A nanobody against Sophophora GL23466

The surface this nanobody covers on GL23466, a Sophophora protein, joins a patch of helices to a long loop near the end of the target chain. Every structure and binding effect described here is inferred by computation rather than observed.

Target sequence, possibly one domain of the protein: MSSTNLDYENISQRREKLPQDVCRLIMQGRQAKGLSQKDLASKICEKPQVIGDYEAGRGIPKDQVLAKIERIIGIKLRGKNRGMPLETMGKKK

Starting nanobody: QLQLVESGGGLVQPGGSLRLSCEASGFTVRNYYMAWYRQAPGKQRELVAFINLIDQIFYADSVKGRFTISRDNAKNTVYLQMNSLRPEDTAIYYCAKVETLFYGRVKVYWGKGTPVTVSS

Predicted starting complex, target first:
Amino acid sequence: MSSTNLDYENISQRREKLPQDVCRLIMQGRQAKGLSQKDLASKICEKPQVIGDYEAGRGIPKDQVLAKIERIIGIKLRGKNRGMPLETMGKKK
Amino acid sequence: QLQLVESGGGLVQPGGSLRLSCEASGFTVRNYYMAWYRQAPGKQRELVAFINLIDQIFYADSVKGRFTISRDNAKNTVYLQMNSLRPEDTAIYYCAKVETLFYGRVKVYWGKGTPVTVSS
Repeated sequence: MSSTNLDYENISQRREKLPQDVCRLIMQGRQAKGLSQKDLASKICEKPQVIGDYEAGRGIPKDQVLAKIERIIGIKLRGKNRGMPLETMGKKK
Repeated sequence: QLQLVESGGGLVQPGGSLRLSCEASGFTVRNYYMAWYRQAPGKQRELVAFINLIDQIFYADSVKGRFTISRDNAKNTVYLQMNSLRPEDTAIYYCAKVETLFYGRVKVYWGKGTPVTVSS
């Protein structure tokens, strides 16, 4: 599979806002599940404003929050394979 | 009720090209992860190309630069343009709809497949 080296560089900076594609993945993945921003925030035990901020690219993201979002929407938001389903689309169980 | 119908496979010489089509019914291809997989004789089915919800595209390393996935939402159809074909591309090619579930699980809906043979 192809990789993107830009994801690695963005993660190592830590003080950068979310890339626009990640913001769009969060929004589209949430909507595909039929979840409001408040619904998603509740599922990951965060304040409702956190989802709005992440989808708009406001503030500095936290890896732990991104990990929780990934688990609910099923989409990788970090690393070289971001944009792919969280579980492998391959041959594994 | 959901259907994925592949077409466009066949016999081609090395270096040739084929265009596979996957016409979907029962759902809108725009709203889902859509993928092409292939299965060579005696091998496991493997991912070839994939397009996500925001039109980002992913290719297996073995086909990158030679294959192009695209989506025509008006025709509810996904394509795989295969150029510079090699004998190792010989396989049955499957269109797939990939639905993400909560907690990272996926459900894959398969088409029936279209055979591609690359030989001189």

Numbering is sequential along each chain, with no antibody scheme. Each round makes replacements in the parent sequence, meaning the best binder so far.

Would T100D with L101D, in CDR3, likely compromise the binder's hold? Yes, the predicted loss is large. Binder T100 hydrogen-bonds to target K33 and the I73 backbone and rests on G74 and P85, while binder L101 only grazes the target. The variant has no reliable pose. Two adjacent negative charges may be costly to shield from water, though neither can be blamed alone.

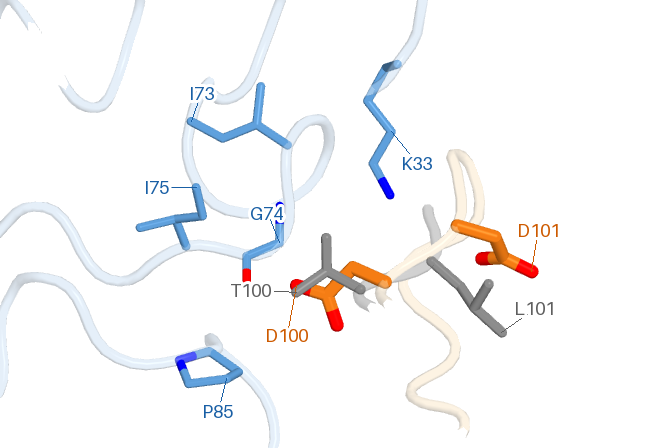
T100D and L101D are laid onto the parent pose, with old side chains gray, new ones orange, and target K33, I73, G74, I75 and P85 blue. In every panel, a dashed line is a polar contact in that particular model; the text goes by what most predictions agree on, which may be fewer bonds.

Does L53Y, in CDR2, gain or lose affinity? It is predicted to lose affinity. Leucine lies against target Q28, and tyrosine also reaches G29, A32 and I75. The wider contact does not explain the loss, and leucine stays.

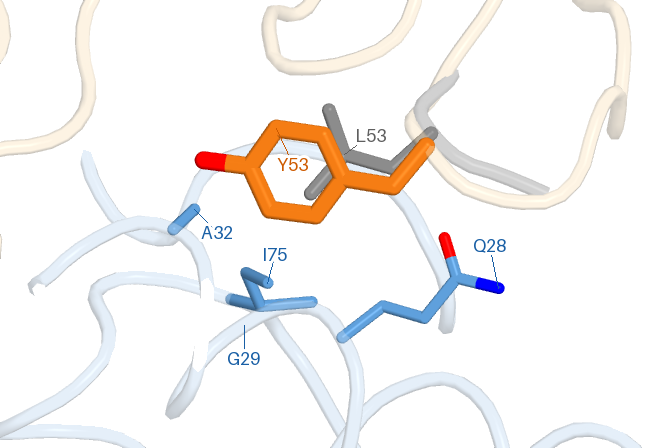
L53Y is shown with target Q28, G29, A32 and I75.

True or false: would I54N with Y103Q favor binding? False; the pair is expected to disfavor it strongly. In CDR2, I54 nestles against target helix residues D21, R24, L25 and Q28. In CDR3, Y103 touches target I72 and shares a backbone hydrogen bond with R71. The variant cannot be placed with confidence, perhaps because both loops give up nonpolar surface.

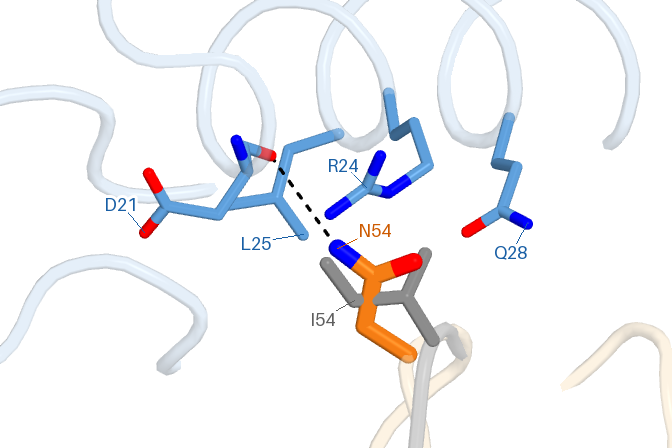
I54N is shown with target D21, R24, L25 and Q28.

Is it true that Y32I, in CDR1, binds more poorly than the parent sequence? No, it is predicted to bind more strongly, and it is carried forward. Neither side chain touches the target steadily, so the contacts leave the gain unexplained.

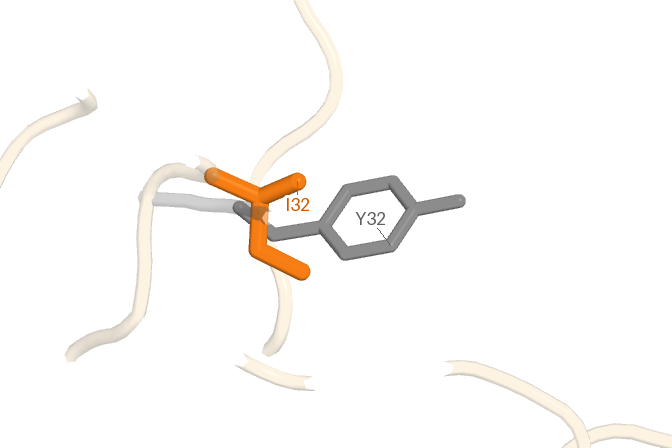
Y32I is shown with no target residue close enough to draw.

Suppose I54N and L101E are swapped in: is that an upgrade? No, it is a large predicted downgrade. Binder N54 keeps contact with target R24 and hydrogen-bonds to Q28, but no longer packs against D21 or L25. Binder E101 only brushes the surface, and Q56 loses its hydrogen bond to target D21. Reduced helix packing is a plausible cause, although the glutamate may contribute.

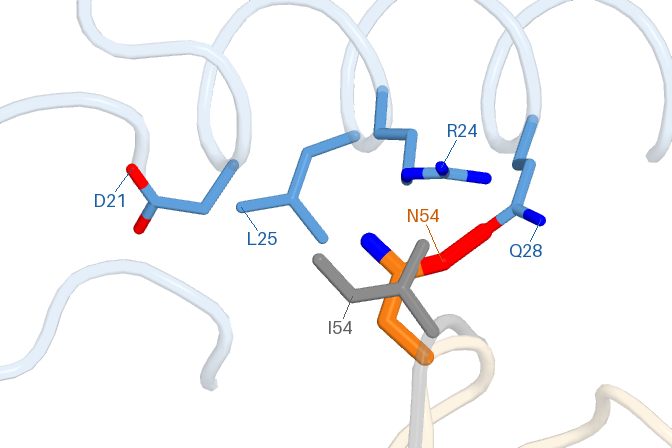
I54N appears beside target D21, R24, L25 and Q28.

How does N52S, in CDR2, alter recognition of the target? Modelled recognition worsens. Asparagine hydrogen-bonds to the backbone of target G83, which the shorter serine scarcely reaches. Binder Y33 and F58 also lose contacts on that loop, and Q56 switches from target D21 to the R82 backbone. Asparagine's reach seems to help seat the loop.

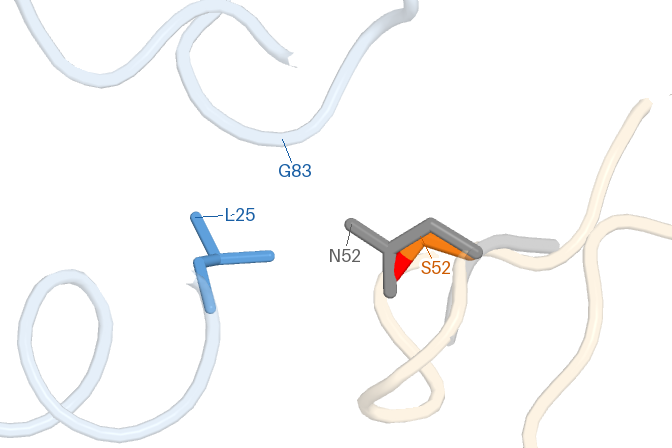
N52S is shown with target L25 and G83.

Would I54Y with G104K likely compromise the hold? Yes, severely, according to the prediction, and no dependable pose emerges. Tyrosine may be too bulky for isoleucine's place on the helix. Binder G104 shares a backbone hydrogen bond with target E87, and lysine could restrict that CDR3 conformation. The two effects cannot be separated.

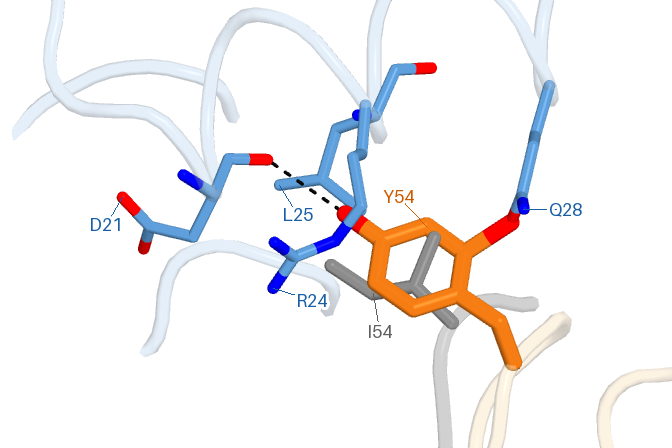
I54Y is shown with target D21, R24, L25 and Q28.

Does F50Y with I54V gain or lose affinity? It loses predicted affinity. In CDR2, Y50 keeps phenylalanine's contacts with target M84 and P85 and adds M89. Binder V54 gains a backbone hydrogen bond to target R24 but stops packing against D21. Either the added hydroxyl or the shortened side chain could be responsible.

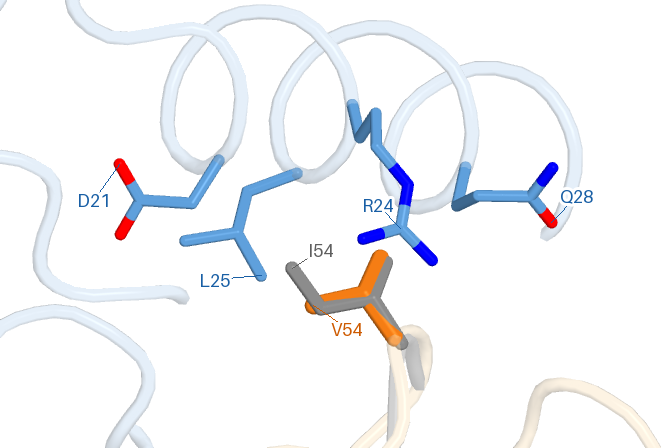
I54V is shown with target D21, R24, L25 and Q28.

True or false: would I54M alone favor binding? False; computed binding is far worse. Methionine still meets target R24, L25 and Q28 but loses D21. The hydrogen bonds from binder Q56 to target D21 and binder G104 to target E87 also disappear. This single replacement suggests that being hydrophobic is insufficient here and that isoleucine's branched shape matters.

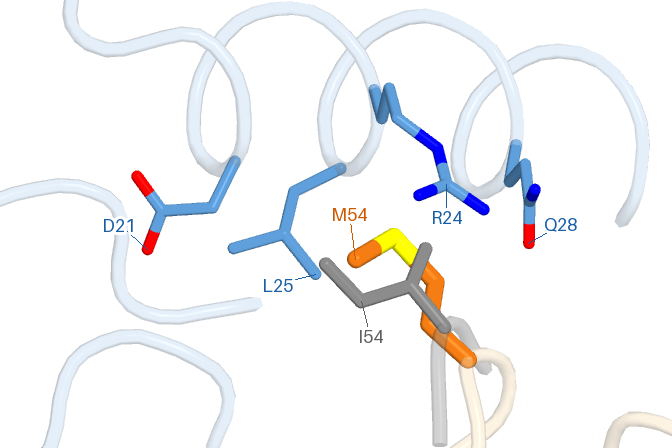
I54M is shown with target D21, R24, L25 and Q28.

Is it true that R30S, in CDR1, binds more poorly? No, predicted binding is comparable, consistent with neither residue making lasting target contact. The parent sequence keeps arginine.

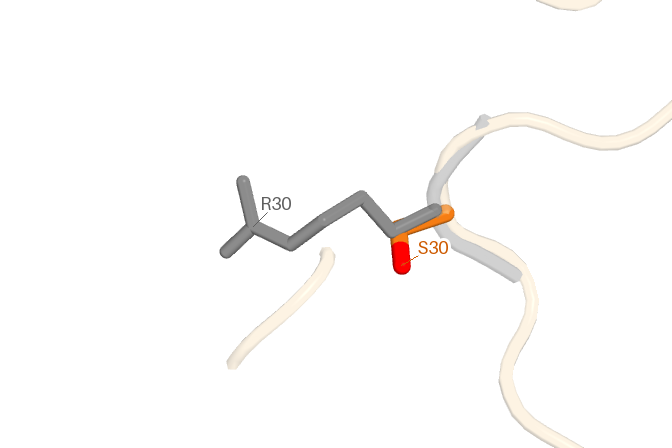
R30S is shown with no target residue in drawing range.

Suppose V106L and V108L enter CDR3: is that an upgrade? Yes, it is a predicted upgrade, and both join the parent sequence. Binder V106 only skims the target loop, whereas L106 packs against target P85, E87 and M89 and hydrogen-bonds through its backbone to E87. Binder L108 reaches target K92, where valine has no steady partner.

The framework joins in too: binder Y37 meets target K92, binder Q44 meets target K91, and binder R45 pairs backbones with target K92. The longer leucines may help settle the target's tail against the nanobody, though their separate contributions are unknown.

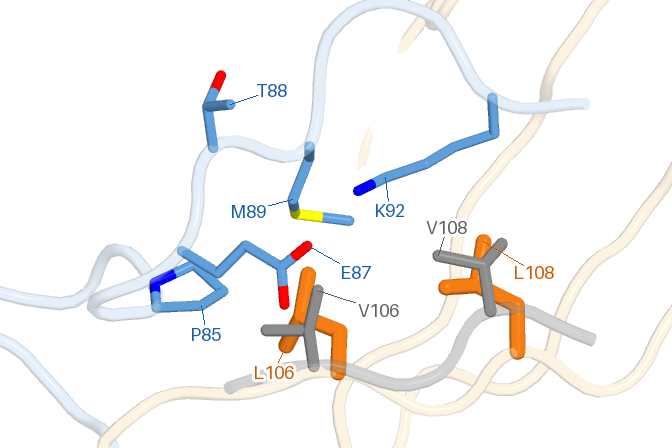
V106L and V108L are shown with target P85, E87, T88, M89 and K92.

How does V29I, in CDR1, alter recognition? Modelled recognition is essentially unchanged. Neither residue engages the target steadily, and valine stays.

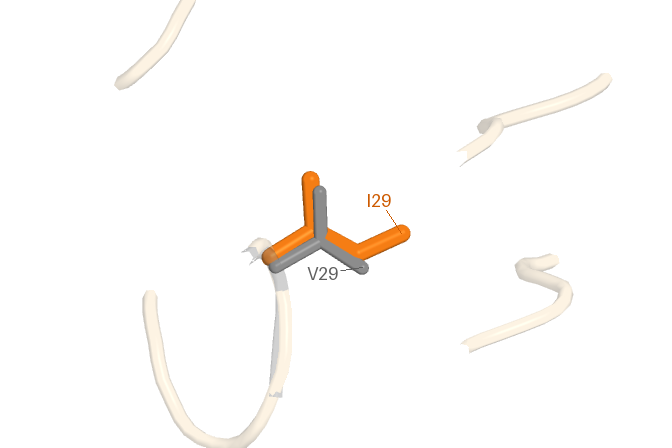
V29I is shown with no target residue near enough to draw.

Would I57K, in CDR2, likely compromise the hold? Unlikely; the predicted hold stays about the same. Neither residue has a steady target partner. The recently gained framework contacts with target K91 and K92 drop away without evident cost, so they may be dispensable. The parent sequence is unchanged.

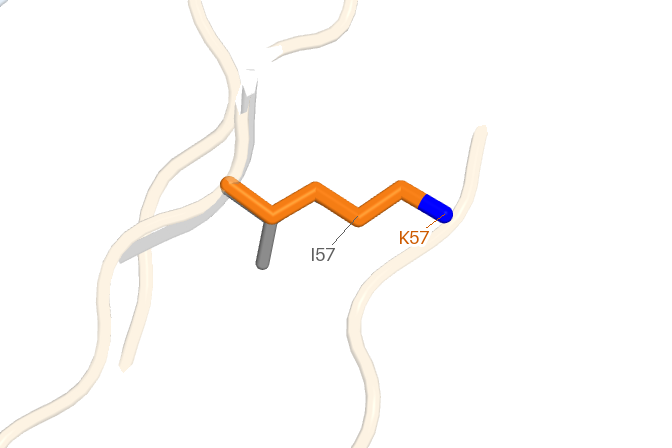
I57K is shown with no target residue in drawing range.

Does F50K gain or lose affinity? It is predicted to lose a great deal. Phenylalanine lies against target M84, P85 and M89, while lysine hardly touches the loop. Binder Y37 also loses its hydrogen bond to the target M89 backbone. A flexible, charged side chain probably suits this nonpolar patch poorly.

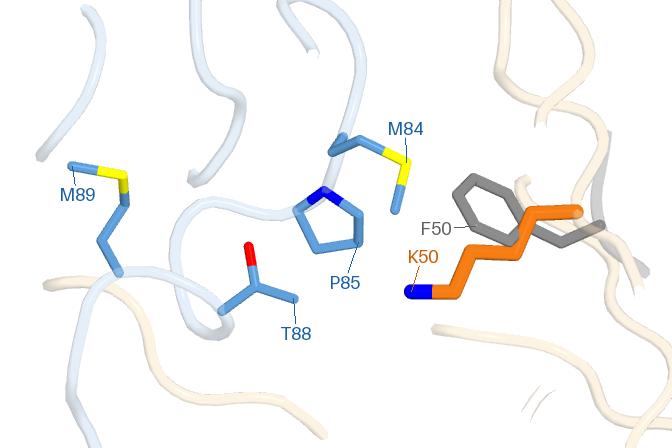
F50K is shown with target M84, P85, T88 and M89.

True or false: would R105L with L106P favor binding? False; the pair is expected to disfavor it. Binder L105 packs against target E87, which arginine only grazes. However, binder P106 loses leucine's contact with target P85 and its backbone hydrogen bond to E87. Proline lacks an amide hydrogen and constrains the backbone, making it a plausible but unproven cause.

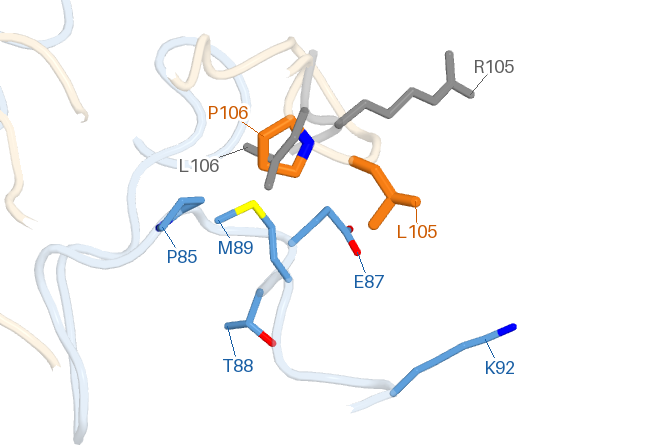
R105L and L106P are shown with target P85, E87, T88, M89 and K92.

Is it true that A35K with Y103F binds more poorly? Yes, far more poorly in the prediction, and the pose shifts. In CDR1, A35 lightly touches target M89, but K35 finds no steady partner, and binder Y37 loses its bond to target M89. Binder F103 keeps the backbone bond to target R71 but loses the packing there. Lysine may disturb the seating of the target loop, though the missing hydroxyl could also matter.

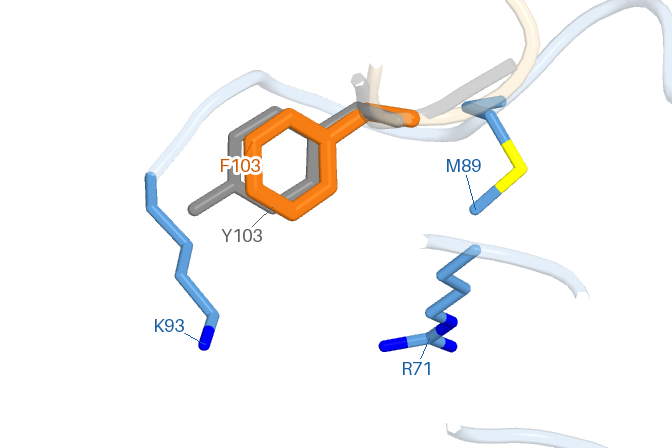
Y103F is shown with target R71, M89 and K93.

Suppose Y33D and I57K are swapped in: is that an upgrade? Yes, predicted binding improves, and both are carried forward. In CDR1, Y33 touches target I75, G83 and P85 and hydrogen-bonds to the G83 backbone, yet neither new residue makes steady contact. Elsewhere, binder T100 regains a hydrogen bond to target K33, and binder Y103 regains contact with target I72. Since I57K alone changes little, Y33D probably drives the gain, alone or with the lysine. The contacts do not readily explain why.

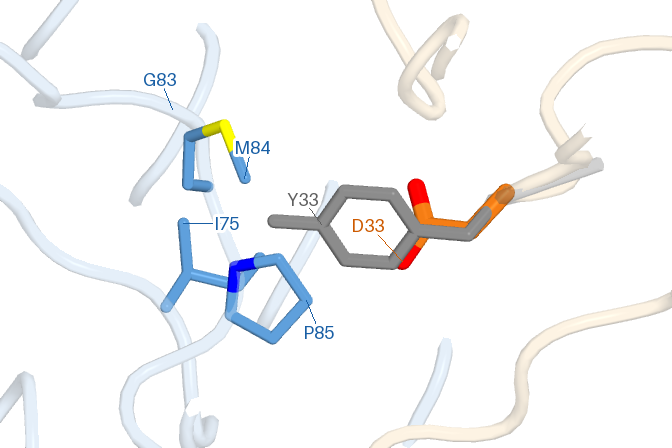
Y33D is shown with target I75, G83, M84 and P85.

How does Q56L, in CDR2, alter recognition? Computed recognition is about the same. Glutamine's hydrogen bond to target D21 gives way to glancing contacts with D21, R82 and G83, suggesting that the bond adds little. Glutamine stays.

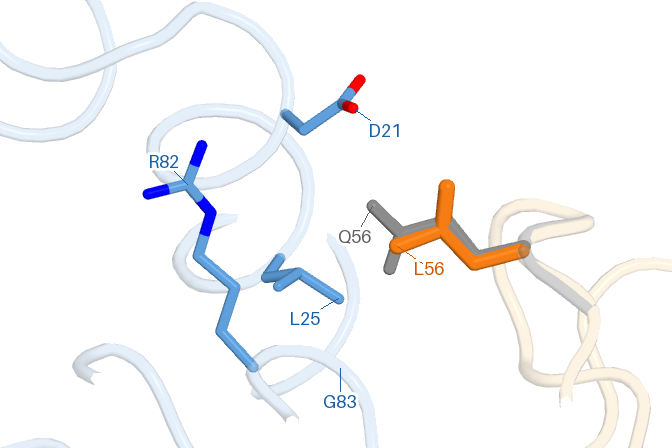
Q56L is shown with target D21, L25, R82 and G83.

Would F102N with R105E, in CDR3, likely compromise the hold? Unlikely; the predicted hold is similar. Binder F102 rests against target K33, K43 and I72, whereas asparagine makes only faint contacts. Binder position 105 just brushes target E87 with either charge. Both positions appear tolerant, at least in combination, and neither replacement is kept.

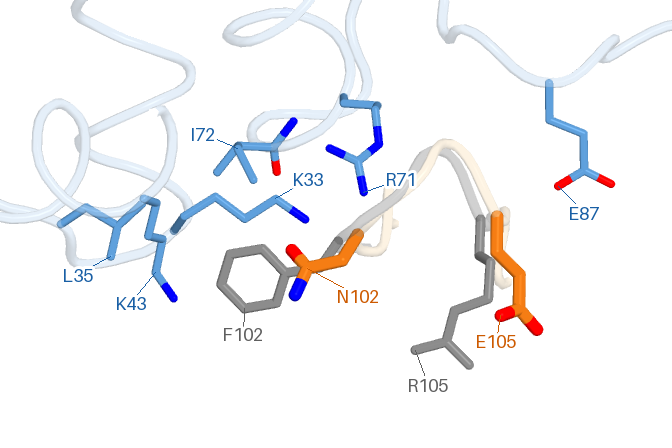
F102N and R105E are shown with target K33, L35, K43, R71, I72 and E87.

The best design overall carries Y32I, Y33D, I57K, V106L and V108L. It is predicted to bind far better than the starting nanobody, and its interface is modelled with confidence.

Final sequence: QLQLVESGGGLVQPGGSLRLSCEASGFTVRNIDMAWYRQAPGKQRELVAFINLIDQKFYADSVKGRFTISRDNAKNTVYLQMNSLRPEDTAIYYCAKVETLFYGRLKLYWGKGTPVTVSS

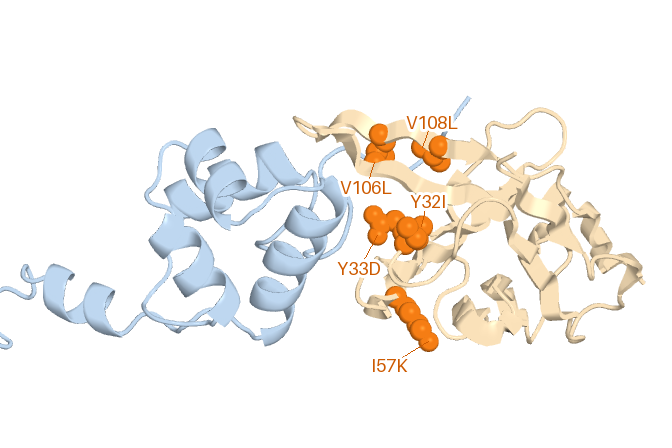
The final complex shows the target in pale blue and the binder in pale orange, with side chains that differ from the start as orange spheres.

Against the target's helices, the predictions favor a branched isoleucine at binder position 54 and leucine over tyrosine at 53. Binder T100 and Y103 supply further hydrogen bonds and packing, though neither is tested alone. Along the target's loop, they favor asparagine at binder position 52 for the G83 backbone, phenylalanine at 50 for the nonpolar patch, and leucines together at 106 and 108, supported by hydrogen bonds from binder Y37 and G104. They also favor isoleucine at 32 and aspartate at 33 alongside lysine at 57, all without steady target contact.

The predictions argue against reshaping binder position 54, shortening 52 or putting lysine at 50. With less certainty about individual causes, they also discourage paired aspartates at 100 and 101, lysine at 35 or 104, and proline at 106.